# Minibinder design against PtsN

The target is the PTS IIA-like nitrogen regulatory protein PtsN.

Target sequence: MKISELLAPERIRIAAEAGGKKRALEILSELLADTSQDLSRNQVFTSMLGRERLGSTAIGSGIAIPHGRIEGLEESIGAFIRLQDAVDFDAADGAPVDMLFALIVPSQCAEEHLNALAALAHMFSHADFCDMLRKAEGPEDICKLLRGFETEAQQSPA

Starting binder sequence: SSEERRRLYERYMRRAARLLEELGEPALREGLESYRDDPELARGAVKYIVKHLGASEEVVRRVEEEPDIAEVAKILVDFLEEERRRRQ

A model of the two together, with the target as the first chain:
């Protein structure tokens, strides 16, 4: 799974304003749904909120990976936001969240879903890379950083 | 009864999620919990988790072939508890 293939610049927002967890999920749902002709904002929001009710999708250090399954979706897609002001996301480490990568997946693809989540968590475990994402100046820079991360990982497999 | 087996399944799945958290595997916990309410898809999640964490081919085969999903969840719990012991 290539993380860079989950994003496009139109699904990235680096100066987002959200008053809390629910608004952040709404923004992500808009980004995911507005670029797809078969998705509604409410469908996507309901799926991600439903997953969030089972427990926070924050993974620590100010990062969350909201996610959900969508019936009828053909391929996984993602959205990324960086918030101007971090919001409480019920993270286990107590850190408020300022970066969110949302992932929606086809409902029939459990192994692909877990592979994507594991790849995202691995990427976000690199603090220097997260610093670069926090300093990025635009959506194209975010995409470039993601492609660069995957290229470097492939060239250093051992 | 089927209700008792469902309750047992849910207990094993919650235990597995806690073990994944203890093992420092938050992404795998998130994936497992996403499929808890879909037993046949949960089998795929369990299969991925044990393979990702290096389970033997025999364990993977047991997950794939076991008809009782509560027993699949138990296989996961037993594997994760053994993994925790190896890492101490």
């Amino acid at each position: 799974m290539k993380i860079s293939e989950l994003l496009a610049p139109e699904r990235i927002r680096i100066a987002a304003e959200a008053g809390g967890k629910k608004r952040a999920l709404e923004i992500l749902s808009e980004l995911l749904a507005d670029t797809s002709q078969d998705l509604s904002r409410n469908q996507v929001f309901t799926s991600m909120l439903g997953r969030e009710r089972l427990g926070s999708t924050a993974i620590g250090s100010g990062i969350a990976i909201p996610h959900g399954r969508i019936e009828g979706l053909e391929e996984s897609i993602g959205a990324f936001i960086r918030l101007q002001d971090a919001v409480d996301f019920d993270a286990a480490d107590g850190a408020p969240v300022d970066m969110l990568f949302a992932l929606i997946v086809p409902s029939q693809c459990a192994e692909e879903h877990l592979n994507a989540l594991a790849a995202l968590a691995h990427m976000f475990s690199h603090a220097d890379f997260c610093d670069m994402l926090r300093k990025a100046e635009g959506p194209e820079d975010i995409c470039k950083l993601l492609r660069g991360f995957e290229t470097e990982a492939q060239q250093s497999p051992a | 009864s089927s209700e008792e087996r469902r309750r047992l399944y849910e207990r094993y799945m919650r235990r597995a999620a806690r073990l994944l958290e203890e093992l420092g595997e938050p992404a795998l916990r998130e994936g497992l919990e996403s499929y808890r309410d879909d037993p046949e898809l949960a089998r795929g999640a369990v299969k991925y988790i044990v393979k990702h964490l290096g389970a033997s081919e025999e364990v993977v085969r047991r997950v794939e072939e076991e008809p009782d999903i509560a027993e699949v969840a138990k296989i996961l719990v037993d594997f994760l508890e053994e993994e925790r012991r190896r890492r101490q």

All structures and binding outcomes described here come from computation, not from measurement.

## 1. G44T

G44T leaves computed binding about the same, and the starting design remains the running best. In binder helix 3, threonine rests against target Ala110 and Glu111, which glycine only grazed. Binder Pro26 and Leu41 also gain contacts, but binder Asp38 loses its salt bridge to target Arg69, which may cancel the gains.

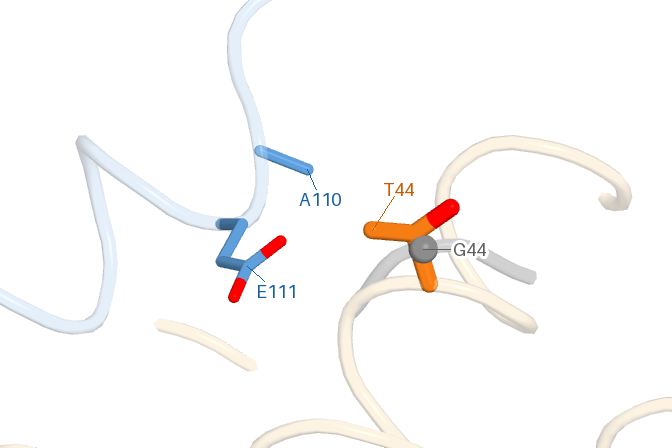
G44T beside target Ala110 and Glu111, with the old side chain gray, the new one orange and target residues blue. In every panel, a dashed line is a polar contact in that particular model; a bond that most other predictions lack is treated as absent in the text.

## 2. A45G

A45G comes out behind in the prediction and is dropped. The methyl group of Ala45, in binder helix 3, sits against target Leu114. The variant cannot be placed reliably, but glycine plausibly costs both this hydrophobic contact and some helix stability.

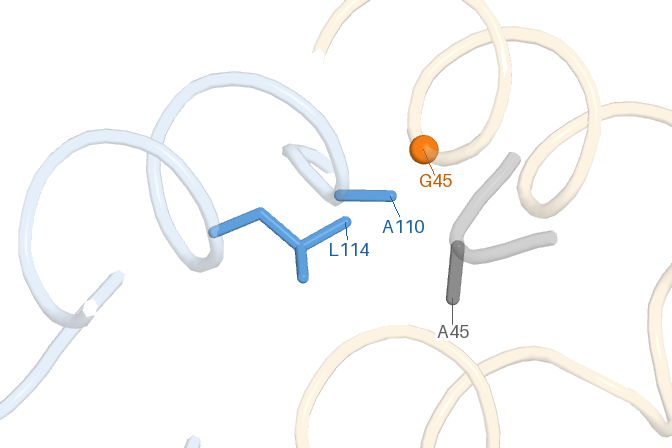
A45G with target Ala110 and Leu114.

## 3. A45I

With A45I, computed binding goes down, so alanine stays. Again there is no dependable model of the complex. Isoleucine is hydrophobic, but may be too bulky for the space beside target Leu114.

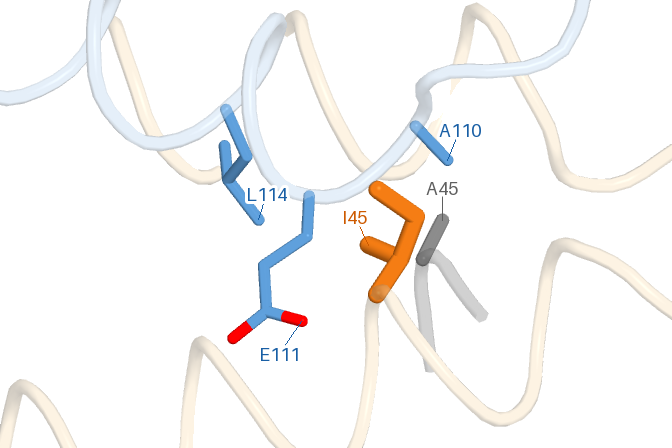
A45I with target Ala110, Glu111 and Leu114.

## 4. E30M+S34D+H52R

E30M+S34D+H52R comes out far ahead in the prediction and becomes the running best. In binder helix 2, Glu30 formed a salt bridge with target Arg51 and touched Thr57. Met30 instead lies across target Thr57, Ile59, Ile65 and His67, a largely nonpolar surface that suits methionine, and its backbone hydrogen-bonds to Arg51.

One turn along, Asp34 replaces a serine that made little contact. It takes over the salt bridge and hydrogen-bonds to target His67 and His113. Binder Arg52, in helix 3, only brushes target Asn115 and Ala118, where histidine had no lasting contact. The helix 2 changes look like the main cause, though no mutation is tested alone.

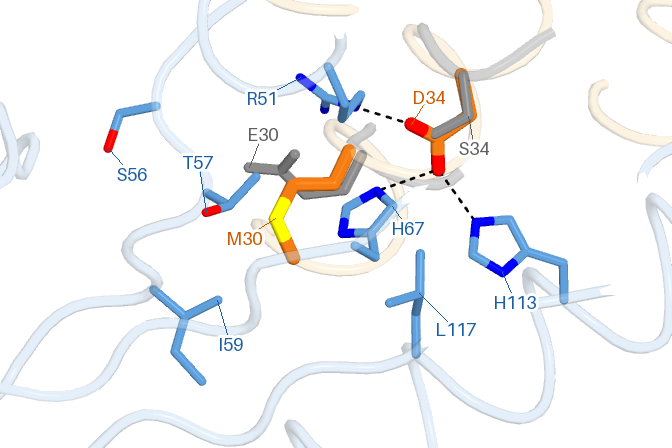
E30M+S34D with target Arg51, Thr57, Ile59, His67 and His113.

## 5. A27L+E33Q

A27L+E33Q is expected to be a much weaker binder and is discarded. In binder helix 2, Leu27 extends alanine's contact with target Leu117 to Ala118 and Ala121, while neutral Gln33 gives up a salt bridge to target Arg51. Binder Pro26, Arg29 and Ile49 lose contacts too. Either crowding by leucine or the missing charge could be responsible.

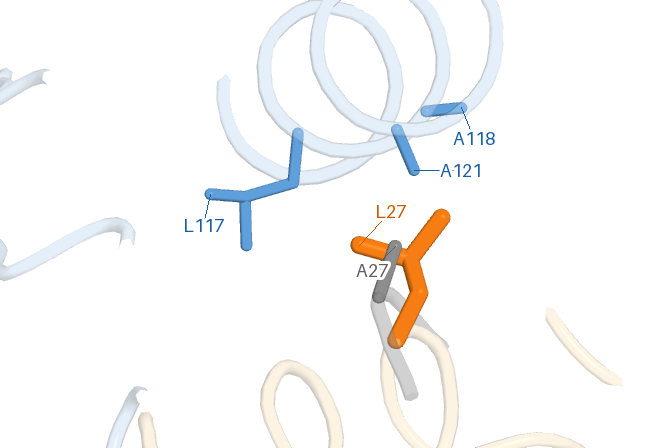
A27L with target Leu117, Ala118 and Ala121.

## 6. M30Y+A45G

By the model, M30Y+A45G is far less likely to bind, and the running best stands. No trustworthy structure emerges. Glycine at binder position 45 was already unfavorable alone, and a rigid tyrosine ring may not fit where flexible Met30 meets target Thr57, Ile59 and His67.

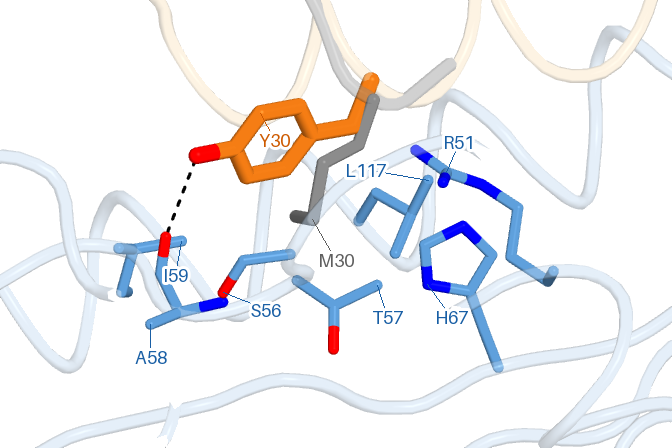
M30Y with target Arg51, Thr57, Ile59 and His67.

## 7. A45V

Computed binding goes up with A45V, giving a new running best. Valine keeps alanine's contact with target Leu114 and probably fills that space better, without the extra length of isoleucine (tried in an earlier background). Binder Glu21 now reaches target Ala92 and the backbone of binder Asp34 hydrogen-bonds to target Arg69, although binder Ile49 leaves target Leu114.

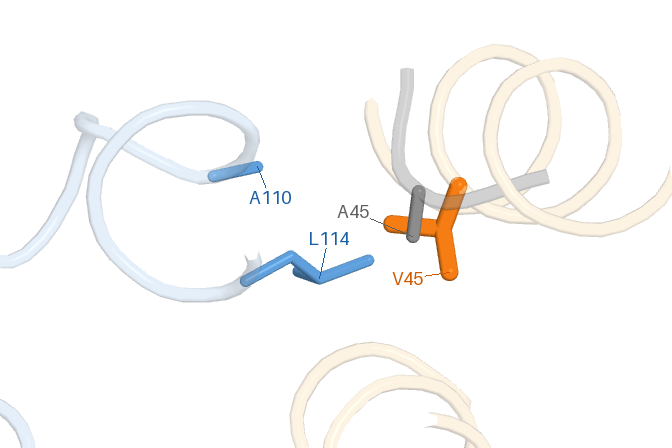
A45V with target Ala110 and Leu114.

## 8. E21Q

E21Q comes out about level in the prediction and is not kept. Glu21, in binder helix 1, leans on target Ala92, whereas glutamine hardly reaches it. Binder Arg29 and Met30 each lose a hydrogen bond as well, so these contacts appear to matter little here.

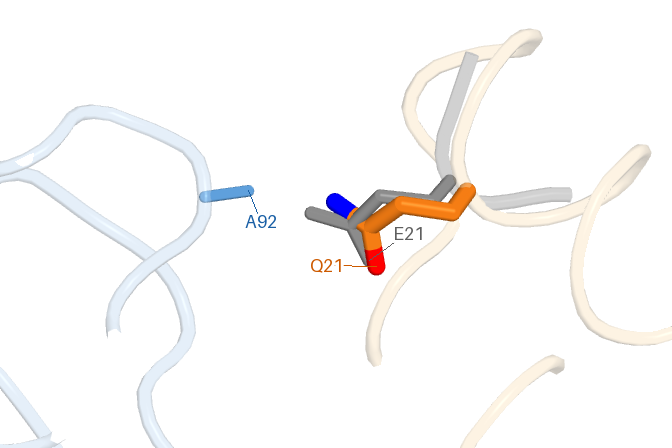
E21Q with target Ala92.

## 9. E33D+R36M

E33D+R36M falls far behind in the prediction and is set aside. The shorter Asp33 keeps the salt bridge to target Arg51 but loses glutamate's contact with Leu54. In a binder loop, Arg36 skimmed that same leucine, and Met36 makes no lasting contact. Binder Glu21 and Arg29 also lose contacts. Glutamate's reach may matter, but these small changes do not fully explain so large a drop.

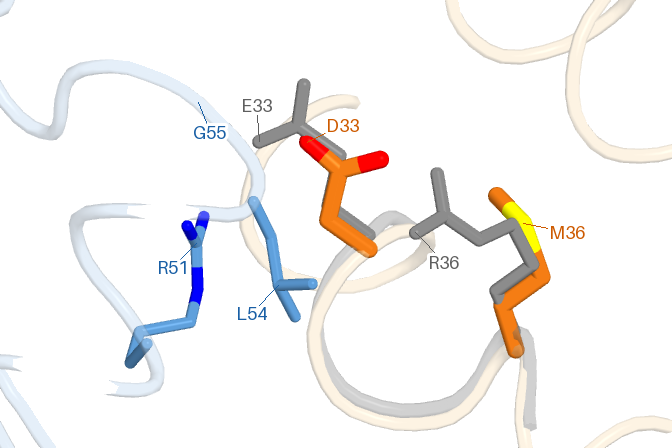
E33D+R36M with target Arg51, Leu54 and Gly55.

## 10. A27M

A27M is expected to give a weaker binder, so Ala27 stays. Like leucine, methionine reaches past target Leu117 to Ala118 and Ala121, and here binder Met30 loses its contact with Leu117. A large side chain at this position seems to disturb its neighbors.

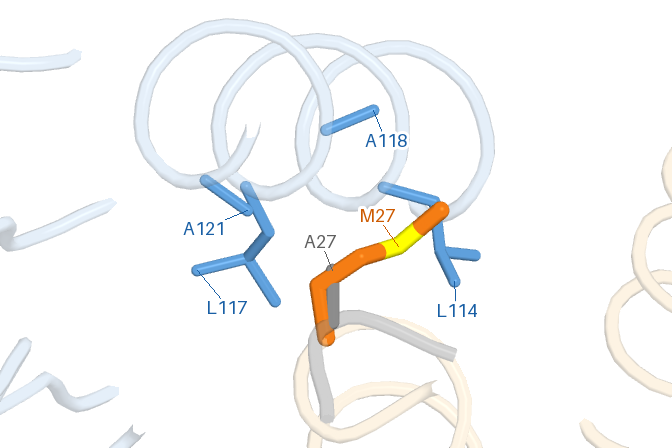
A27M with target Leu114, Leu117, Ala118 and Ala121.

## 11. D34M

D34M sends computed binding sharply down and is rejected. Methionine still lies among target Arg51, His67 and His113, but cannot make aspartate's salt bridge or hydrogen bonds. Binder Tyr35 regains a hydrogen bond to target His113, evidently too little to compensate. This polar site appears to need a polar partner.

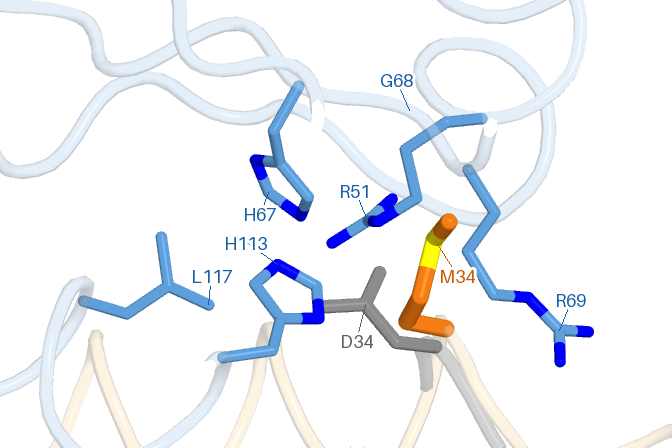
D34M with target Arg51, His67, Arg69 and His113.

## 12. E10D+G44T

E10D+G44T is more likely to bind, by the model, and becomes the running best. Position 10, in binder helix 1, has no stable target contact before or after. Thr44 meets target Glu111, which glycine did not in this background, while binder Tyr48 loses that contact. Binder Tyr35 gains a hydrogen bond to target His113. Unlike in trial 1, the salt bridge from binder Asp38 survives, which may explain the difference, although E10D could also contribute.

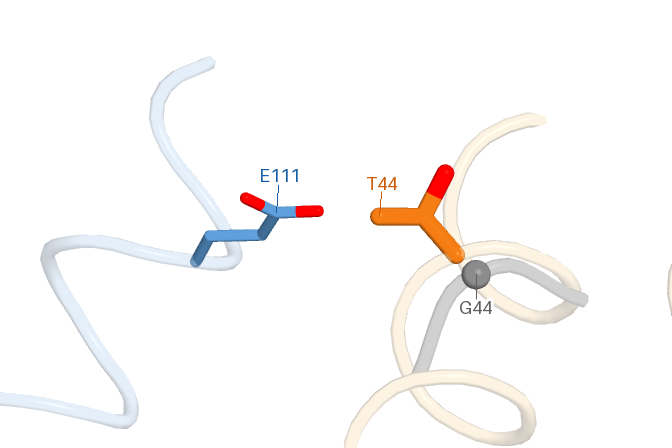
G44T with target Glu111.

## 13. R52L

The prediction puts R52L far behind, and Arg52 is retained. Arginine only grazed target Asn115 and Ala118, and leucine makes no lasting contact. The damage may be indirect: binder Met30 and Tyr35 lose hydrogen bonds, and binder Asp38 loses its salt bridge to target Arg69.

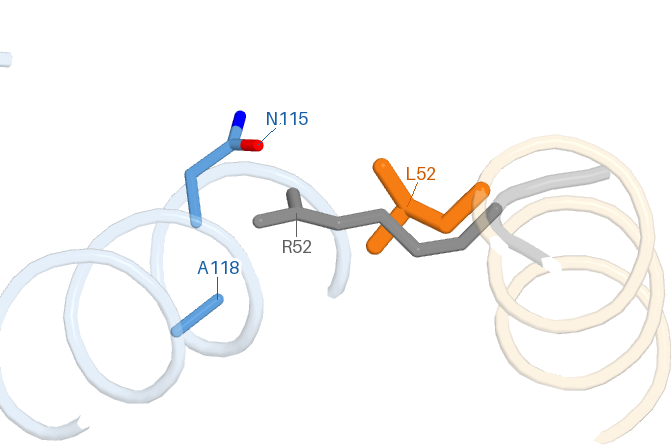
R52L with target Asn115 and Ala118.

## 14. G31R

G31R is expected to be a far weaker binder and is not carried forward. Gly31, in binder helix 2, lies close to target Leu114 and Leu117. Arginine presses against Leu114, but binder Ala27, Tyr35 and Asp38 lose contacts with target Leu117, His113 and Arg69, respectively. Its bulk probably wedges the surfaces apart.

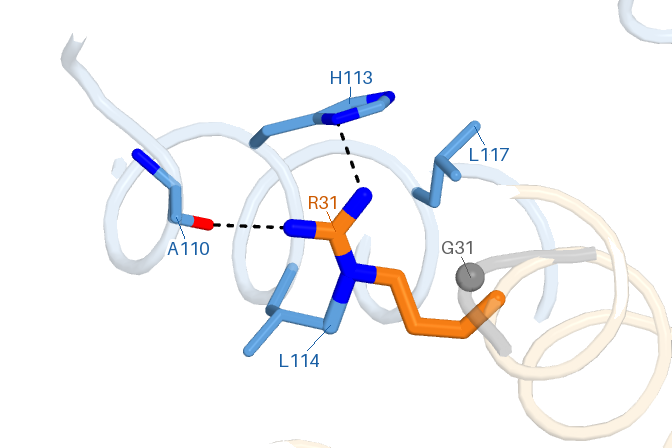
G31R with target Ala110, His113, Leu114 and Leu117.

## 15. D34S+T44E+R52F

Computed binding is about unchanged with D34S+T44E+R52F, so the running best holds. Ser34 lacks the salt bridge but hydrogen-bonds to target Arg51 and His67. Glu44 loses threonine's contact with target Glu111, which binder Tyr48 recovers, and Phe52 only brushes target Ala118. Hydrogen bonding may suffice at position 34, though the mutations could be offsetting one another.

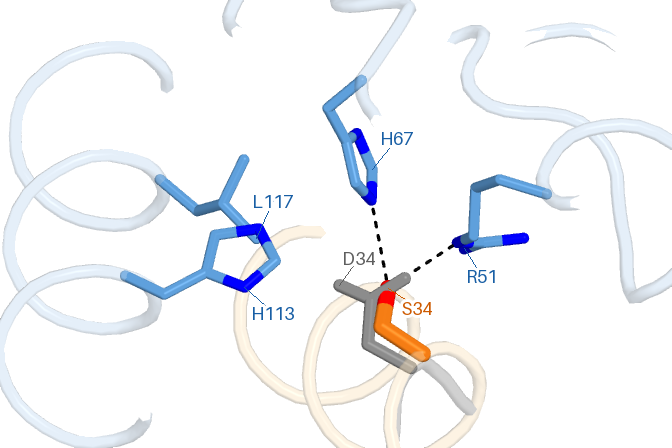
D34S with target Arg51, His67, His113 and Leu117.

## Final design

The overall best is the design from trial 12, carrying E10D+E30M+S34D+G44T+A45V+H52R. It comes out far ahead of the start in the prediction, with a confidently modelled interface.

Final binder sequence: SSEERRRLYDRYMRRAARLLEELGEPALRMGLEDYRDDPELARTVVKYIVKRLGASEEVVRRVEEEPDIAEVAKILVDFLEEERRRRQ

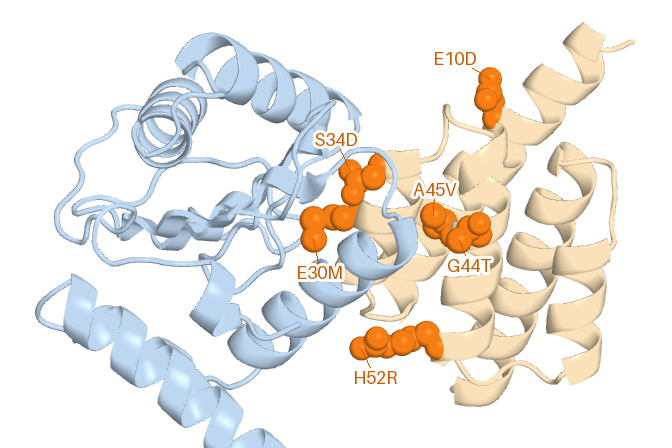
The final complex, with the target pale blue, the binder pale orange and side chains that differ from the start as orange spheres.

## What PtsN wants from a binder

The predictions favor an interface carried by binder helices 2 and 3. On helix 2, they favor a flexible hydrophobic residue at position 30, with methionine covering target Thr57, Ile59, His67 and Leu117. Position 34 suits a small hydrogen-bonding residue, such as aspartate, facing target Arg51, His67 and His113. Binder Glu33 and the loop residue Asp38 pair with target Arg51 and Arg69, respectively, while binder Tyr35 lies against target His113 and Leu114.

On helix 3, they favor valine at position 45 against target Leu114, with binder Tyr48 alongside. Binder Thr44 and Arg52 belong to favored combinations, though their individual roles are less certain.

The predictions disfavor bulk at binder positions 27 and 31, methionine at 34, glycine or isoleucine at 45, and leucine at 52. Replacements of binder Met30 or Glu33 also fare poorly, but are tested only alongside other mutations. Added contacts tend not to raise computed binding when they cost the polar interactions around target Arg51, His67 and Arg69.